Mutating an antibody Fv against a DUF4332 domain-containing protein

The target was a DUF4332 domain-containing protein from Candidatus Woesearchaeota: MNILKINTLAEAEKAMKEIGVSTEGIEQMKKKAIHKVIKLKGLDIRAANILKQQILSIGGDLACSKKASMLKGNKTDAILMGTLKQYEQLIPKLEKQPYGLQKIKEKLKSILI

The starting Fv, numbered sequentially along each chain: VH: QVQLKQSDAELVKPGASVKISCKASGYTFTDYEIHWVKQKPEQGLDWIGYIDTEDDFTKYNEKFKDKVTLTADKSSSTASMHLNSLTSEDSAVYFCKRFDDSFDYWGQGTTLTVSS VL: DILMTQSHKFMSTSVGDRVSITCKASQDILYLVAWYQQKPGRSPKVLIYSASNRATGVPDRFTGSGSGTDFTLTISNVQSEDLTDYFCQQQYLYPMTFGVGTKLELK

In silico complex, binder last:
């Protein structure tokens, strides 16, 4: 058993090709091999609570201040945690969400490219 | 003081177009979204959509997507709603509002009457 | 779209009473509901935002409560000027839909 250091889609593809994964299988799985931790600054607390609800539903998570999780204050920094596949799944969940989440959705799309 | 002053009541014919304006004063126009709401007598309130006054990004209720166009003019601090192909179903009071968390500023409303 | 249901279109009360107006969302909207008062011929006025926060200048006899799907606006010590229309609005996702309203009338 060996721990692999896979930080890019190209590295994930290479590792999967080396063990004989089909091209179709690689396209379906490579985004599951890349985890990204994303810092969000000055997030509206309503947006933070919505985003946490949505990312939790697909197996990722969001860390925010204790004050924001108790619905206090207006803004929070946050740490969004997930695989690229989870972020791909998150994007449609943000399609109709307010409080700056439309712009966060677009930034997540750029990370997936 | 924060004010949203809407254009005067309109009486228009079916098939025409109309522009309802919402002039903001007393605050930095580009700091807040402008939302639009339709109210027909006895039918309650319908959320139409909003415009981000900084970058002109818009979001529409699908019900109004082909009826309404929202614009903002930073130089005059004015948001506008353009309605096309008017029918009697468009007769209503239309409100603009500044979207905010703890304060709620509405325009006075603009009555649109589409004669049949 | 999220349906906001106000179960009573009309409610009768007396000055000095306590009344509760309810609103139910068709799905979980966290705490993201606002309550509005509207007098005839006037624009709506926000009373409560984010389920329980009073807007600036709103008397403390107005309180909001609830989370998830079930929300309540409570008016303690009803005044004559409170005998008008009340609407809820979900602010959780677009389109930000309203309830049909509850008219508070003199008994």
């Amino acid at each position: 058993m060996n721990i692999l250091k896979i930080n890019t889609l190209a590295e994930a593809e290479k590792a999967m090709k080396e063990i004989g994964v089909s091209t179709e299988g690689i396209e379906q799985m490579k985004k599951k091999a890349i985890h990204k931790v994303i810092k969000l600054k000055g997030l509206d607390i309503r947006a933070a609570n919505i985003l946490k609800q949505q990312i939790l539903s697909i197996g990722g998570d969001l860390a925010c201040s204790k004050k924001a999780s108790m619905l206090k204050g207006n803004k929070t920094d946050a740490i969004l945690m997930g695989t690229l596949k989870q972020y791909e799944q998150l994007i449609p969940k943000l399609e109709k969400q307010p409080y700056g989440l439309q712009k966060i959705k677009e930034k997540l799309k750029s990370i997936l490219i | 003081q924060v004010q949203l002053k809407q254009s005067d009541a309109e009486l228009v014919k079916p098939g025409a177009s109309v522009k309802i304006s919402c002039k903001a004063s007393g605050y930095t126009f580009t700091d807040y979204e402008i939302h639009w709401v339709k109210q027909k007598p006895e039918q309650g309130l319908d959320w139409i959509g909003y415009i981000d006054t900084e970058d002109d990004f818009t979001k529409y209720n699908e019900k109004f997507k082909d009826k309404v166009t929202l614009t903002a003019d930073k130089s005059s601090s004015t948001a506008s709603m353009h309605l096309n192909s008017l029918t009697s179903e468009d007769s209503a009071v239309y409100f603009c509002k500044r979207f905010d968390d703890s304060f709620d500023y509405w325009g006075q409303g603009t009555t649109l009457t589409v004669s049949s | 779209d999220i349906l906001m249901t106000q179960s009573h279109k009309f409610m009768s009360t007396s000055v000095g009473d306590r009344v509760s107006i309810t609103c139910k969302a068709s799905q979980d909207i966290l705490y993201l509901v606002a309550w509005y008062q509207q007098k005839p011929g006037r624009s709506p006025k926000v009373l409560i935002y984010s389920a329980s926060n009073r807007a600036t200048g709103v008397p403390d006899r107005f309180t909001g409560s609830g989370s998830g799907t079930d929300f309540t606006l409570t008016i303690s010590n009803v005044q004559s000027e409170d005998l008008t229309d009340y609407f809820c609005q979900q602010q959780y996702l677009y389109p930000m839909t309203f309830g049909v309203g509850t008219k508070l009338e003199l008994k």

All structures and binding outcomes here are predictions from modeled interfaces, not measurements.

1. Light-chain Ser50Gln changed a CDR-L2 serine that grazed target Arg46. Predicted affinity was essentially unchanged, and the starting design remained the running best. Glutamine also only brushed Arg46, so its extra length apparently found little use.

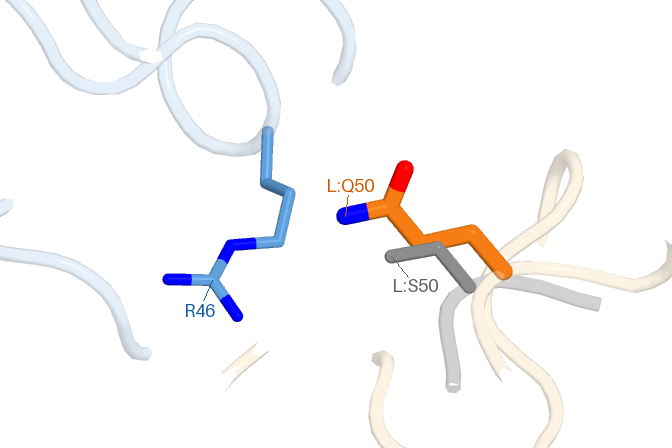
Light-chain Ser50Gln near target Arg46, with the old side chain gray, the new one orange and target residues blue. These views use one predicted model apiece and draw its polar contacts as dashes; the description keeps to bonds found in a majority of the models.

2. Light-chain Tyr92Ala removed a CDR-L3 ring that lay against target Ile50 and Gln53 and hydrogen-bonded to Gln53 and Gln54. The mutation was predicted to destabilize the complex. Alanine merely skimmed target Lys96, Gln97 and Pro98, probably being too short to replace either the packing or the hydrogen bonds.

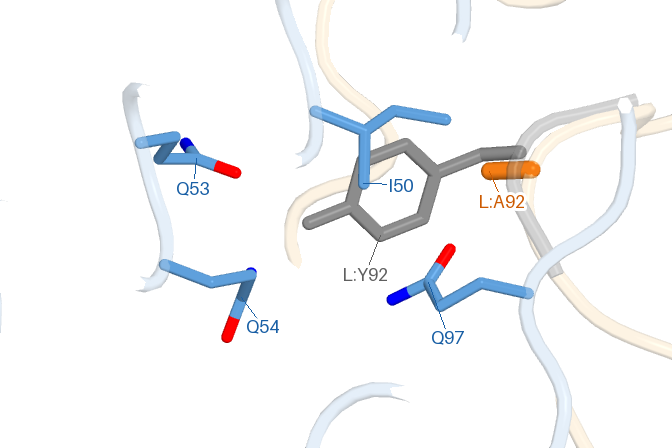
Light-chain Tyr92Ala with target Ile50, Gln53, Gln54 and Gln97.

3. Light-chain Leu32Asp put a charge in CDR-L1 where leucine had nestled among target Arg46, Ile50 and Tyr99. Predicted affinity was far lower, and no reliable binding geometry emerged. Despite the nearby arginine, this spot seemed to need a nonpolar side chain.

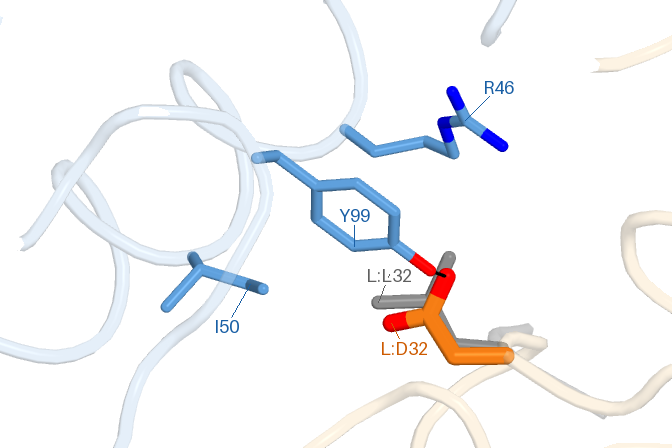
Light-chain Leu32Asp with target Arg46, Ile50 and Tyr99.

4. Heavy-chain Asp101Tyr came with light-chain Tyr31Phe/Tyr94Phe. In CDR-H3, Asp101 had grazed target Arg46 and Asn74. Light-chain Tyr31 had touched target Arg46, Asn49 and Leu71, and light-chain Tyr94 had covered target Lys96, Gln97 and Pro98. Predicted affinity held about level. Both phenylalanines kept those contacts, suggesting dispensable hydroxyls. The new tyrosine met target Ile45, Arg46 and Asn74 and hydrogen-bonded to the Gly73 backbone, without net benefit.

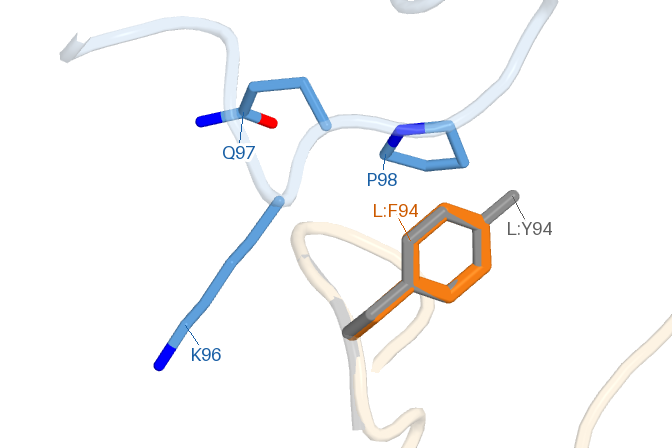
Light-chain Tyr94Phe with target Lys96, Gln97 and Pro98.

5. Light-chain Leu32Ala shortened the side chain touching target Arg46, Ile50 and Tyr99. This was predicted to destabilize the complex greatly, and the model could not place the Fv with confidence. Being nonpolar was apparently insufficient without leucine's bulk.

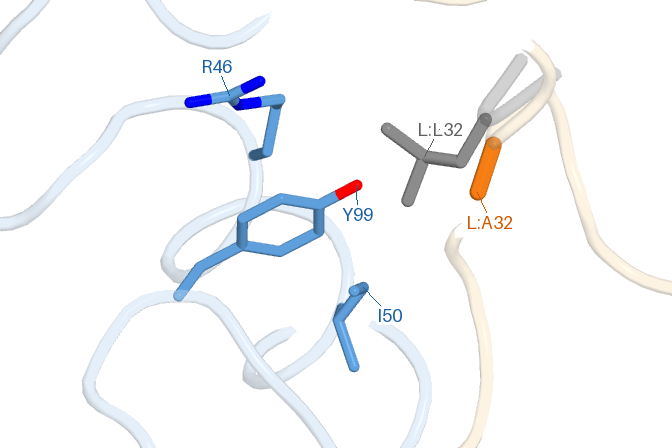
Light-chain Leu32Ala with target Arg46, Ile50 and Tyr99.

6. Light-chain Tyr31Gln/Tyr92Trp/Leu93Phe replaced residues touching, respectively, the target's Arg46 and Leu71 region, its Ile50 to Gln54 helix, and Lys96. Predicted affinity was lower. Glutamine retained only Leu71, and although both new rings reached target Gln97, tryptophan lacked the hydrogen bonds to Gln53 and Gln54. Either loss could have contributed.

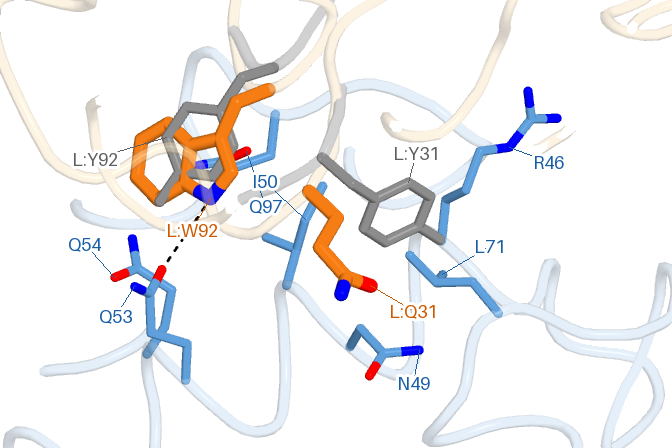
Light-chain Tyr92Trp/Tyr31Gln with target Arg46, Asn49, Ile50, Gln53, Gln54 and Leu71.

7. Light-chain Leu93Met altered a CDR-L3 leucine resting on target Lys96. The mutation was predicted to stabilize the complex, and this design became the running best. Methionine touched both Lys96 and Gln97, probably because its unbranched, flexible side chain could follow the target loop.

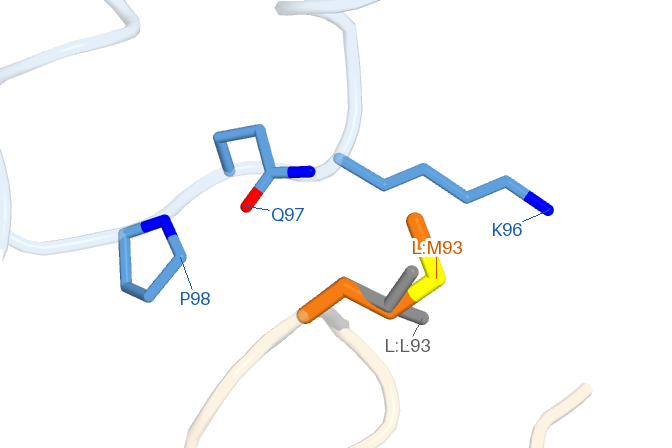
Light-chain Leu93Met with target Lys96, Gln97 and Pro98.

8. Heavy-chain Asp101Gln neutralized an aspartate in marginal contact with target Arg46. Predicted affinity scarcely moved, and the mutation was not kept. Glutamine leaned against Arg46, but the salt bridge from heavy-chain Lys59 to target Glu95 disappeared, perhaps offsetting any gain.

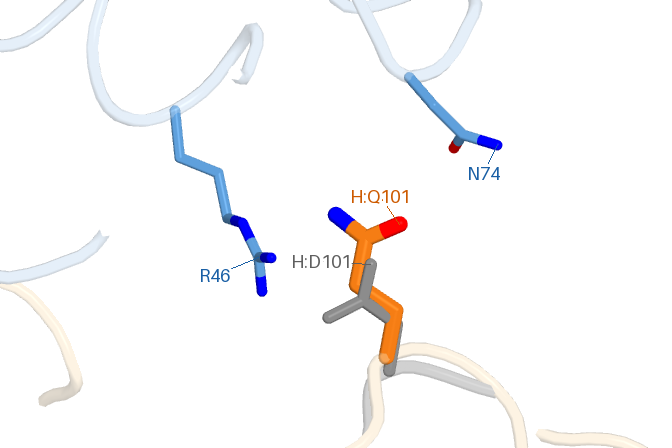
Heavy-chain Asp101Gln with target Arg46 and Asn74.

9. Light-chain Tyr31Arg/Gln91Gly/Met96Phe changed the tyrosine against target Arg46, Asn49 and Leu71, a glutamine whose backbone bonded to target Tyr99, and a methionine on target Pro98. Predicted affinity was higher, and all three mutations joined Met93 in the running best. Arginine hydrogen-bonded to the backbone of target Ser69 and Met70 and lay along Met70 and Leu71. Glycine preserved the backbone bond, and phenylalanine stayed on Pro98. Light-chain Leu32 and Ser50 also reached Leu71. Closer engagement there may have helped, though no mutation was tested alone.

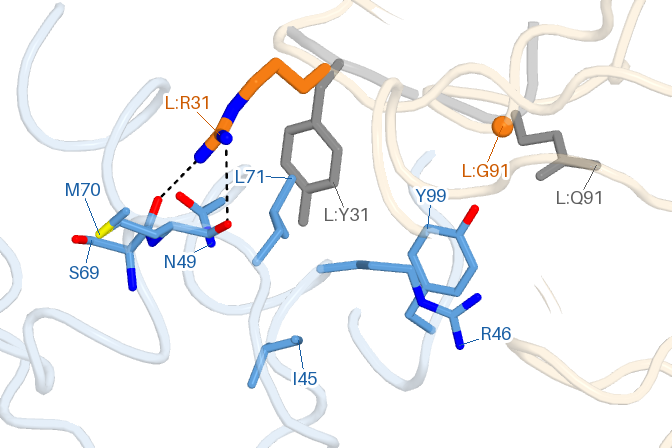
Light-chain Tyr31Arg/Gln91Gly with target Arg46, Asn49, Ser69, Met70, Leu71 and Tyr99.

10. Heavy-chain Asp100Glu accompanied light-chain Asp28Asn/Leu30Thr. Asp100 had brushed target Arg46, Asp28 had hydrogen-bonded to target Gln53, and Leu30 had covered target Asn49, Ile50 and Gln53. The result was a much lower predicted affinity. Glutamate made no lasting contact, asparagine kept its bond, and threonine touched only Gln53. Uncovering Ile50 was a plausible cause.

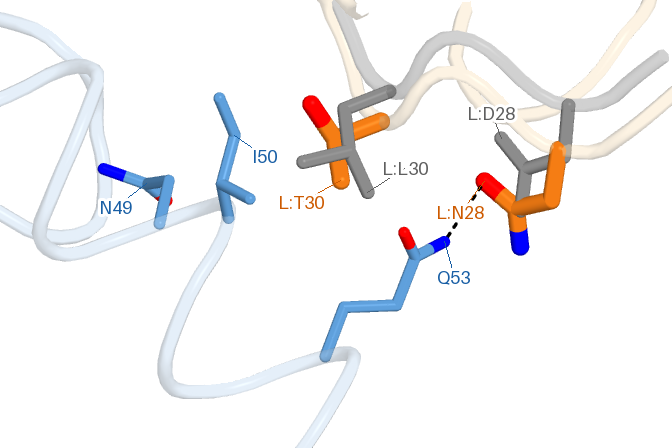
Light-chain Leu30Thr/Asp28Asn with target Asn49, Ile50 and Gln53.

11. Light-chain Tyr94Ala removed the ring spanning target Lys96, Gln97 and Pro98. The complex was predicted to be strongly destabilized. Alanine kept the backbone-to-backbone hydrogen bond with Lys96 but lost Gln97 and Pro98. Since phenylalanine had been tolerated in round 4, the ring itself probably mattered.

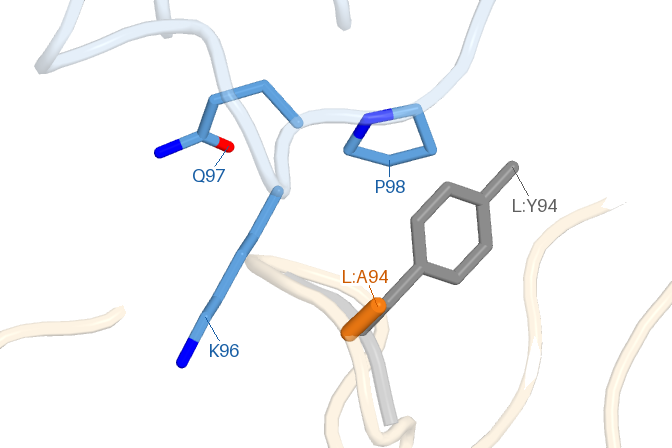
Light-chain Tyr94Ala with target Lys96, Gln97 and Pro98.

12. Heavy-chain Phe99Glu exchanged a CDR-H3 ring lying on target Tyr99 for an acid. Predicted affinity was about the same, so the running best stood. Glutamate formed a salt bridge with target Arg46, while light-chain Phe96 took up contact with Tyr99 and light-chain Arg31 loosened its hold on target Ser69 and Met70. Gains and losses may have balanced.

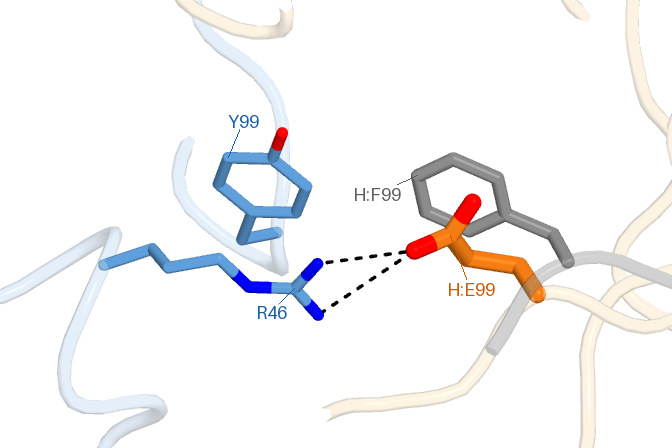
Heavy-chain Phe99Glu with target Arg46 and Tyr99.

13. Heavy-chain Asp101Lys was combined with light-chain Leu30Tyr/Leu32Tyr. Asp101 now bridged to target Arg46 while sitting near the like-charged target Asp44, and the leucines flanked target Ile50. Predicted affinity was far lower. Lysine bonded to the backbone of target Leu71 and Gly73 but gave up the salt bridge. Light-chain Tyr32 contacted target Arg46, Ile50 and Tyr99, whereas light-chain Tyr30 only grazed target Gln53. Light-chain Asp28 and Arg31 lost hydrogen bonds, suggesting that the larger rings disturbed CDR-L1.

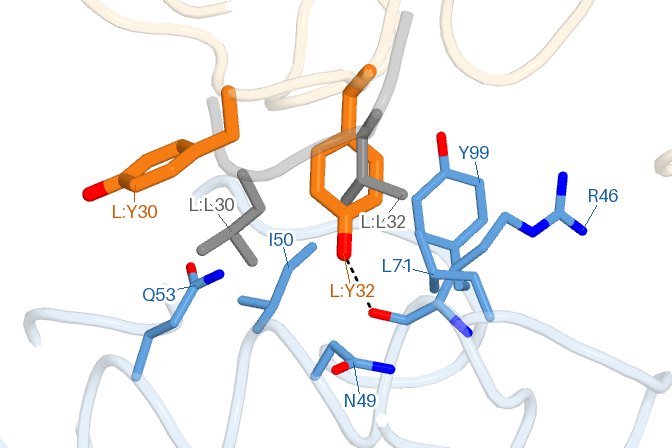
Light-chain Leu32Tyr/Leu30Tyr with target Arg46, Asn49, Ile50, Gln53, Leu71 and Tyr99.

14. Light-chain Leu30Asp/Ser50Phe/Tyr92Trp replaced the serine beside target Leu71, along with the leucine and tyrosine that shared target Ile50 and Gln53. Together they were predicted to destabilize the complex severely. Phenylalanine reached target Ile45, Arg46 and Leu71, but aspartate only skimmed target Asn49, and tryptophan again lacked the tyrosine's hydrogen bonds. Losses along the helix probably outweighed the added packing.

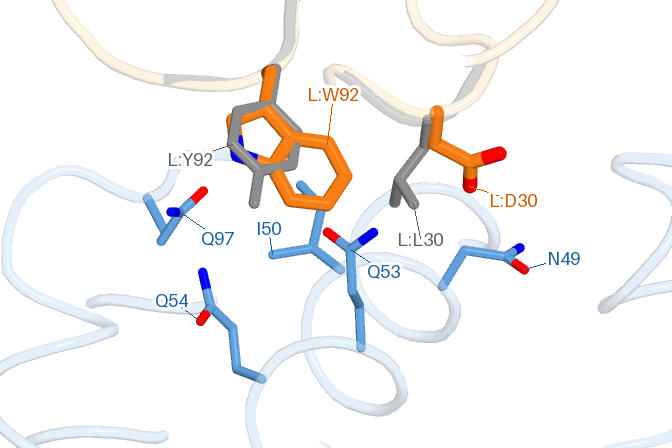
Light-chain Tyr92Trp/Leu30Asp with target Asn49, Ile50, Gln53, Gln54 and Gln97.

15. Light-chain Arg31Thr/Tyr92Leu/Tyr94Ser changed the arginine along target Ser69 to Leu71 and the tyrosines on target Ile50 and Pro98. Predicted affinity was much lower, with no dependable model of the bound state. Rounds 2 and 11 suggested that losing either ring could have contributed.

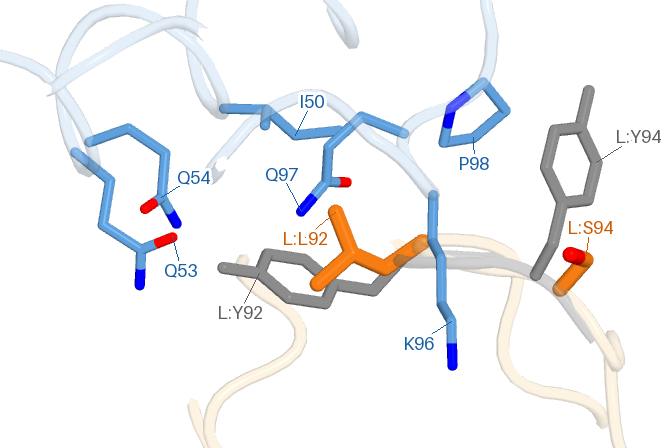
Light-chain Tyr92Leu/Tyr94Ser laid onto the earlier design's pose, with target Ile50, Gln53, Gln54, Lys96, Gln97 and Pro98.

16. Light-chain Leu32Pro replaced the leucine now touching target Arg46, Ile50 and Leu71. A large destabilization of the complex was predicted. Proline only brushed target Tyr99, and light-chain Asp28, Leu30 and Arg31 each lost contact with part of the target. Proline probably left space unfilled and may also have distorted the loop.

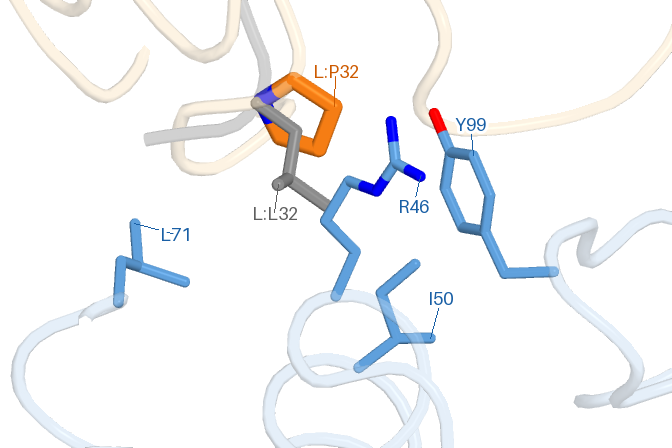
Light-chain Leu32Pro with target Arg46, Ile50, Leu71 and Tyr99.

17. Heavy-chain Phe57Gly/Phe99Glu/Asp101Gln changed a CDR-H2 ring with no persistent target contact, the ring on target Tyr99, and the aspartate near target Arg46 and Asp44. Predicted affinity was higher, giving a new running best. Glutamate bridged to Arg46 and still touched Tyr99. Glutamine lay against target Ile45 and Arg46 and bonded to the Gly73 backbone, while glycine made no steady contact. Moving the negative charge plausibly preserved the salt bridge while easing repulsion from Asp44. Neither CDR-H3 mutation had helped alone in earlier designs, and glycine's share was unknown.

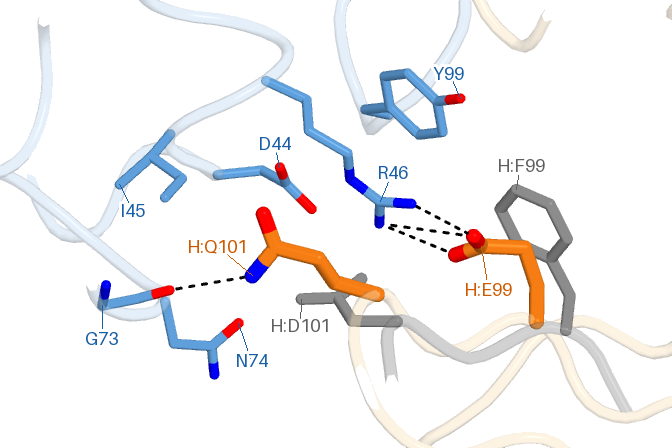
Heavy-chain Asp101Gln/Phe99Glu with target Asp44, Ile45, Arg46, Gly73, Asn74 and Tyr99.

18. Heavy-chain Tyr50Gln came with light-chain Arg31Phe/Met93Gln. The tyrosine had grazed target Gln102, the arginine now touched just target Leu71, and the methionine spanned target Lys96 and Gln97. The set was predicted to destabilize the complex. Heavy-chain Gln50 found no steady partner, light-chain Phe31 added target Asn49, and light-chain Gln93 lost Gln97. That loss may have contributed, as may the loss of hydrogen bonds to the backbone of target Glu95 and Gly73.

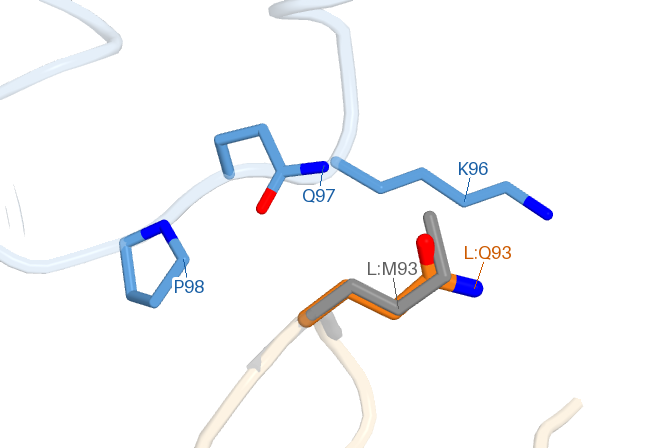
Light-chain Met93Gln with target Lys96, Gln97 and Pro98.

The best design overall came from round 17, with a confidently modeled interface and far higher predicted affinity than the start. It carried heavy-chain Phe57Gly/Phe99Glu/Asp101Gln and light-chain Tyr31Arg/Gln91Gly/Leu93Met/Met96Phe: VH: QVQLKQSDAELVKPGASVKISCKASGYTFTDYEIHWVKQKPEQGLDWIGYIDTEDDGTKYNEKFKDKVTLTADKSSSTASMHLNSLTSEDSAVYFCKREDQSFDYWGQGTTLTVSS VL: DILMTQSHKFMSTSVGDRVSITCKASQDILRLVAWYQQKPGRSPKVLIYSASNRATGVPDRFTGSGSGTDFTLTISNVQSEDLTDYFCQQGYMYPFTFGVGTKLELK

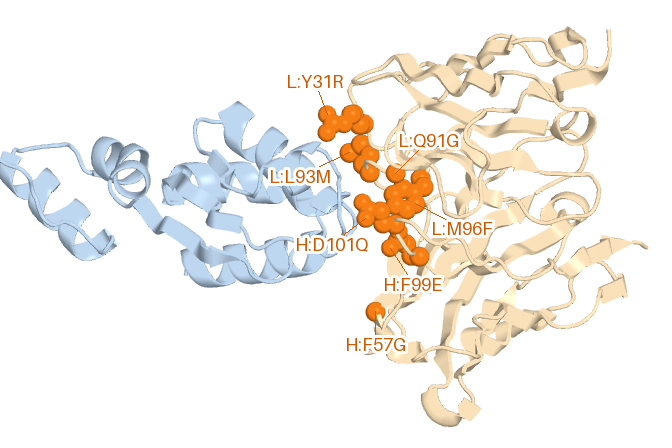
The final complex, with the target pale blue, the binder pale orange and side chains that differ from the start as orange spheres.

The predictions favored a light chain that covered the target helix around Ile50 with leucines at positions 30 and 32, plus Tyr92 to hydrogen-bond with target Gln53 and Gln54. Against the target's Lys96 to Pro98 loop, they favored an aromatic ring at light-chain 94 and flexible methionine at 93. Light-chain Arg31, Gly91 and Phe96 were favored as a group.

In the heavy chain, the predictions favored an acid at 99 facing target Arg46 together with neutral glutamine at 101, a pairing tested only alongside Gly57. Heavy-chain Asp52 and Asp55 formed salt bridges with target Lys103 but were never varied.

The changes to avoid were shrinking light-chain Tyr92 or Tyr94 and replacing light-chain Leu32 with a small, charged or proline residue. Every combination that altered light-chain Leu30 or put tryptophan at light-chain 92 also had lower predicted affinity.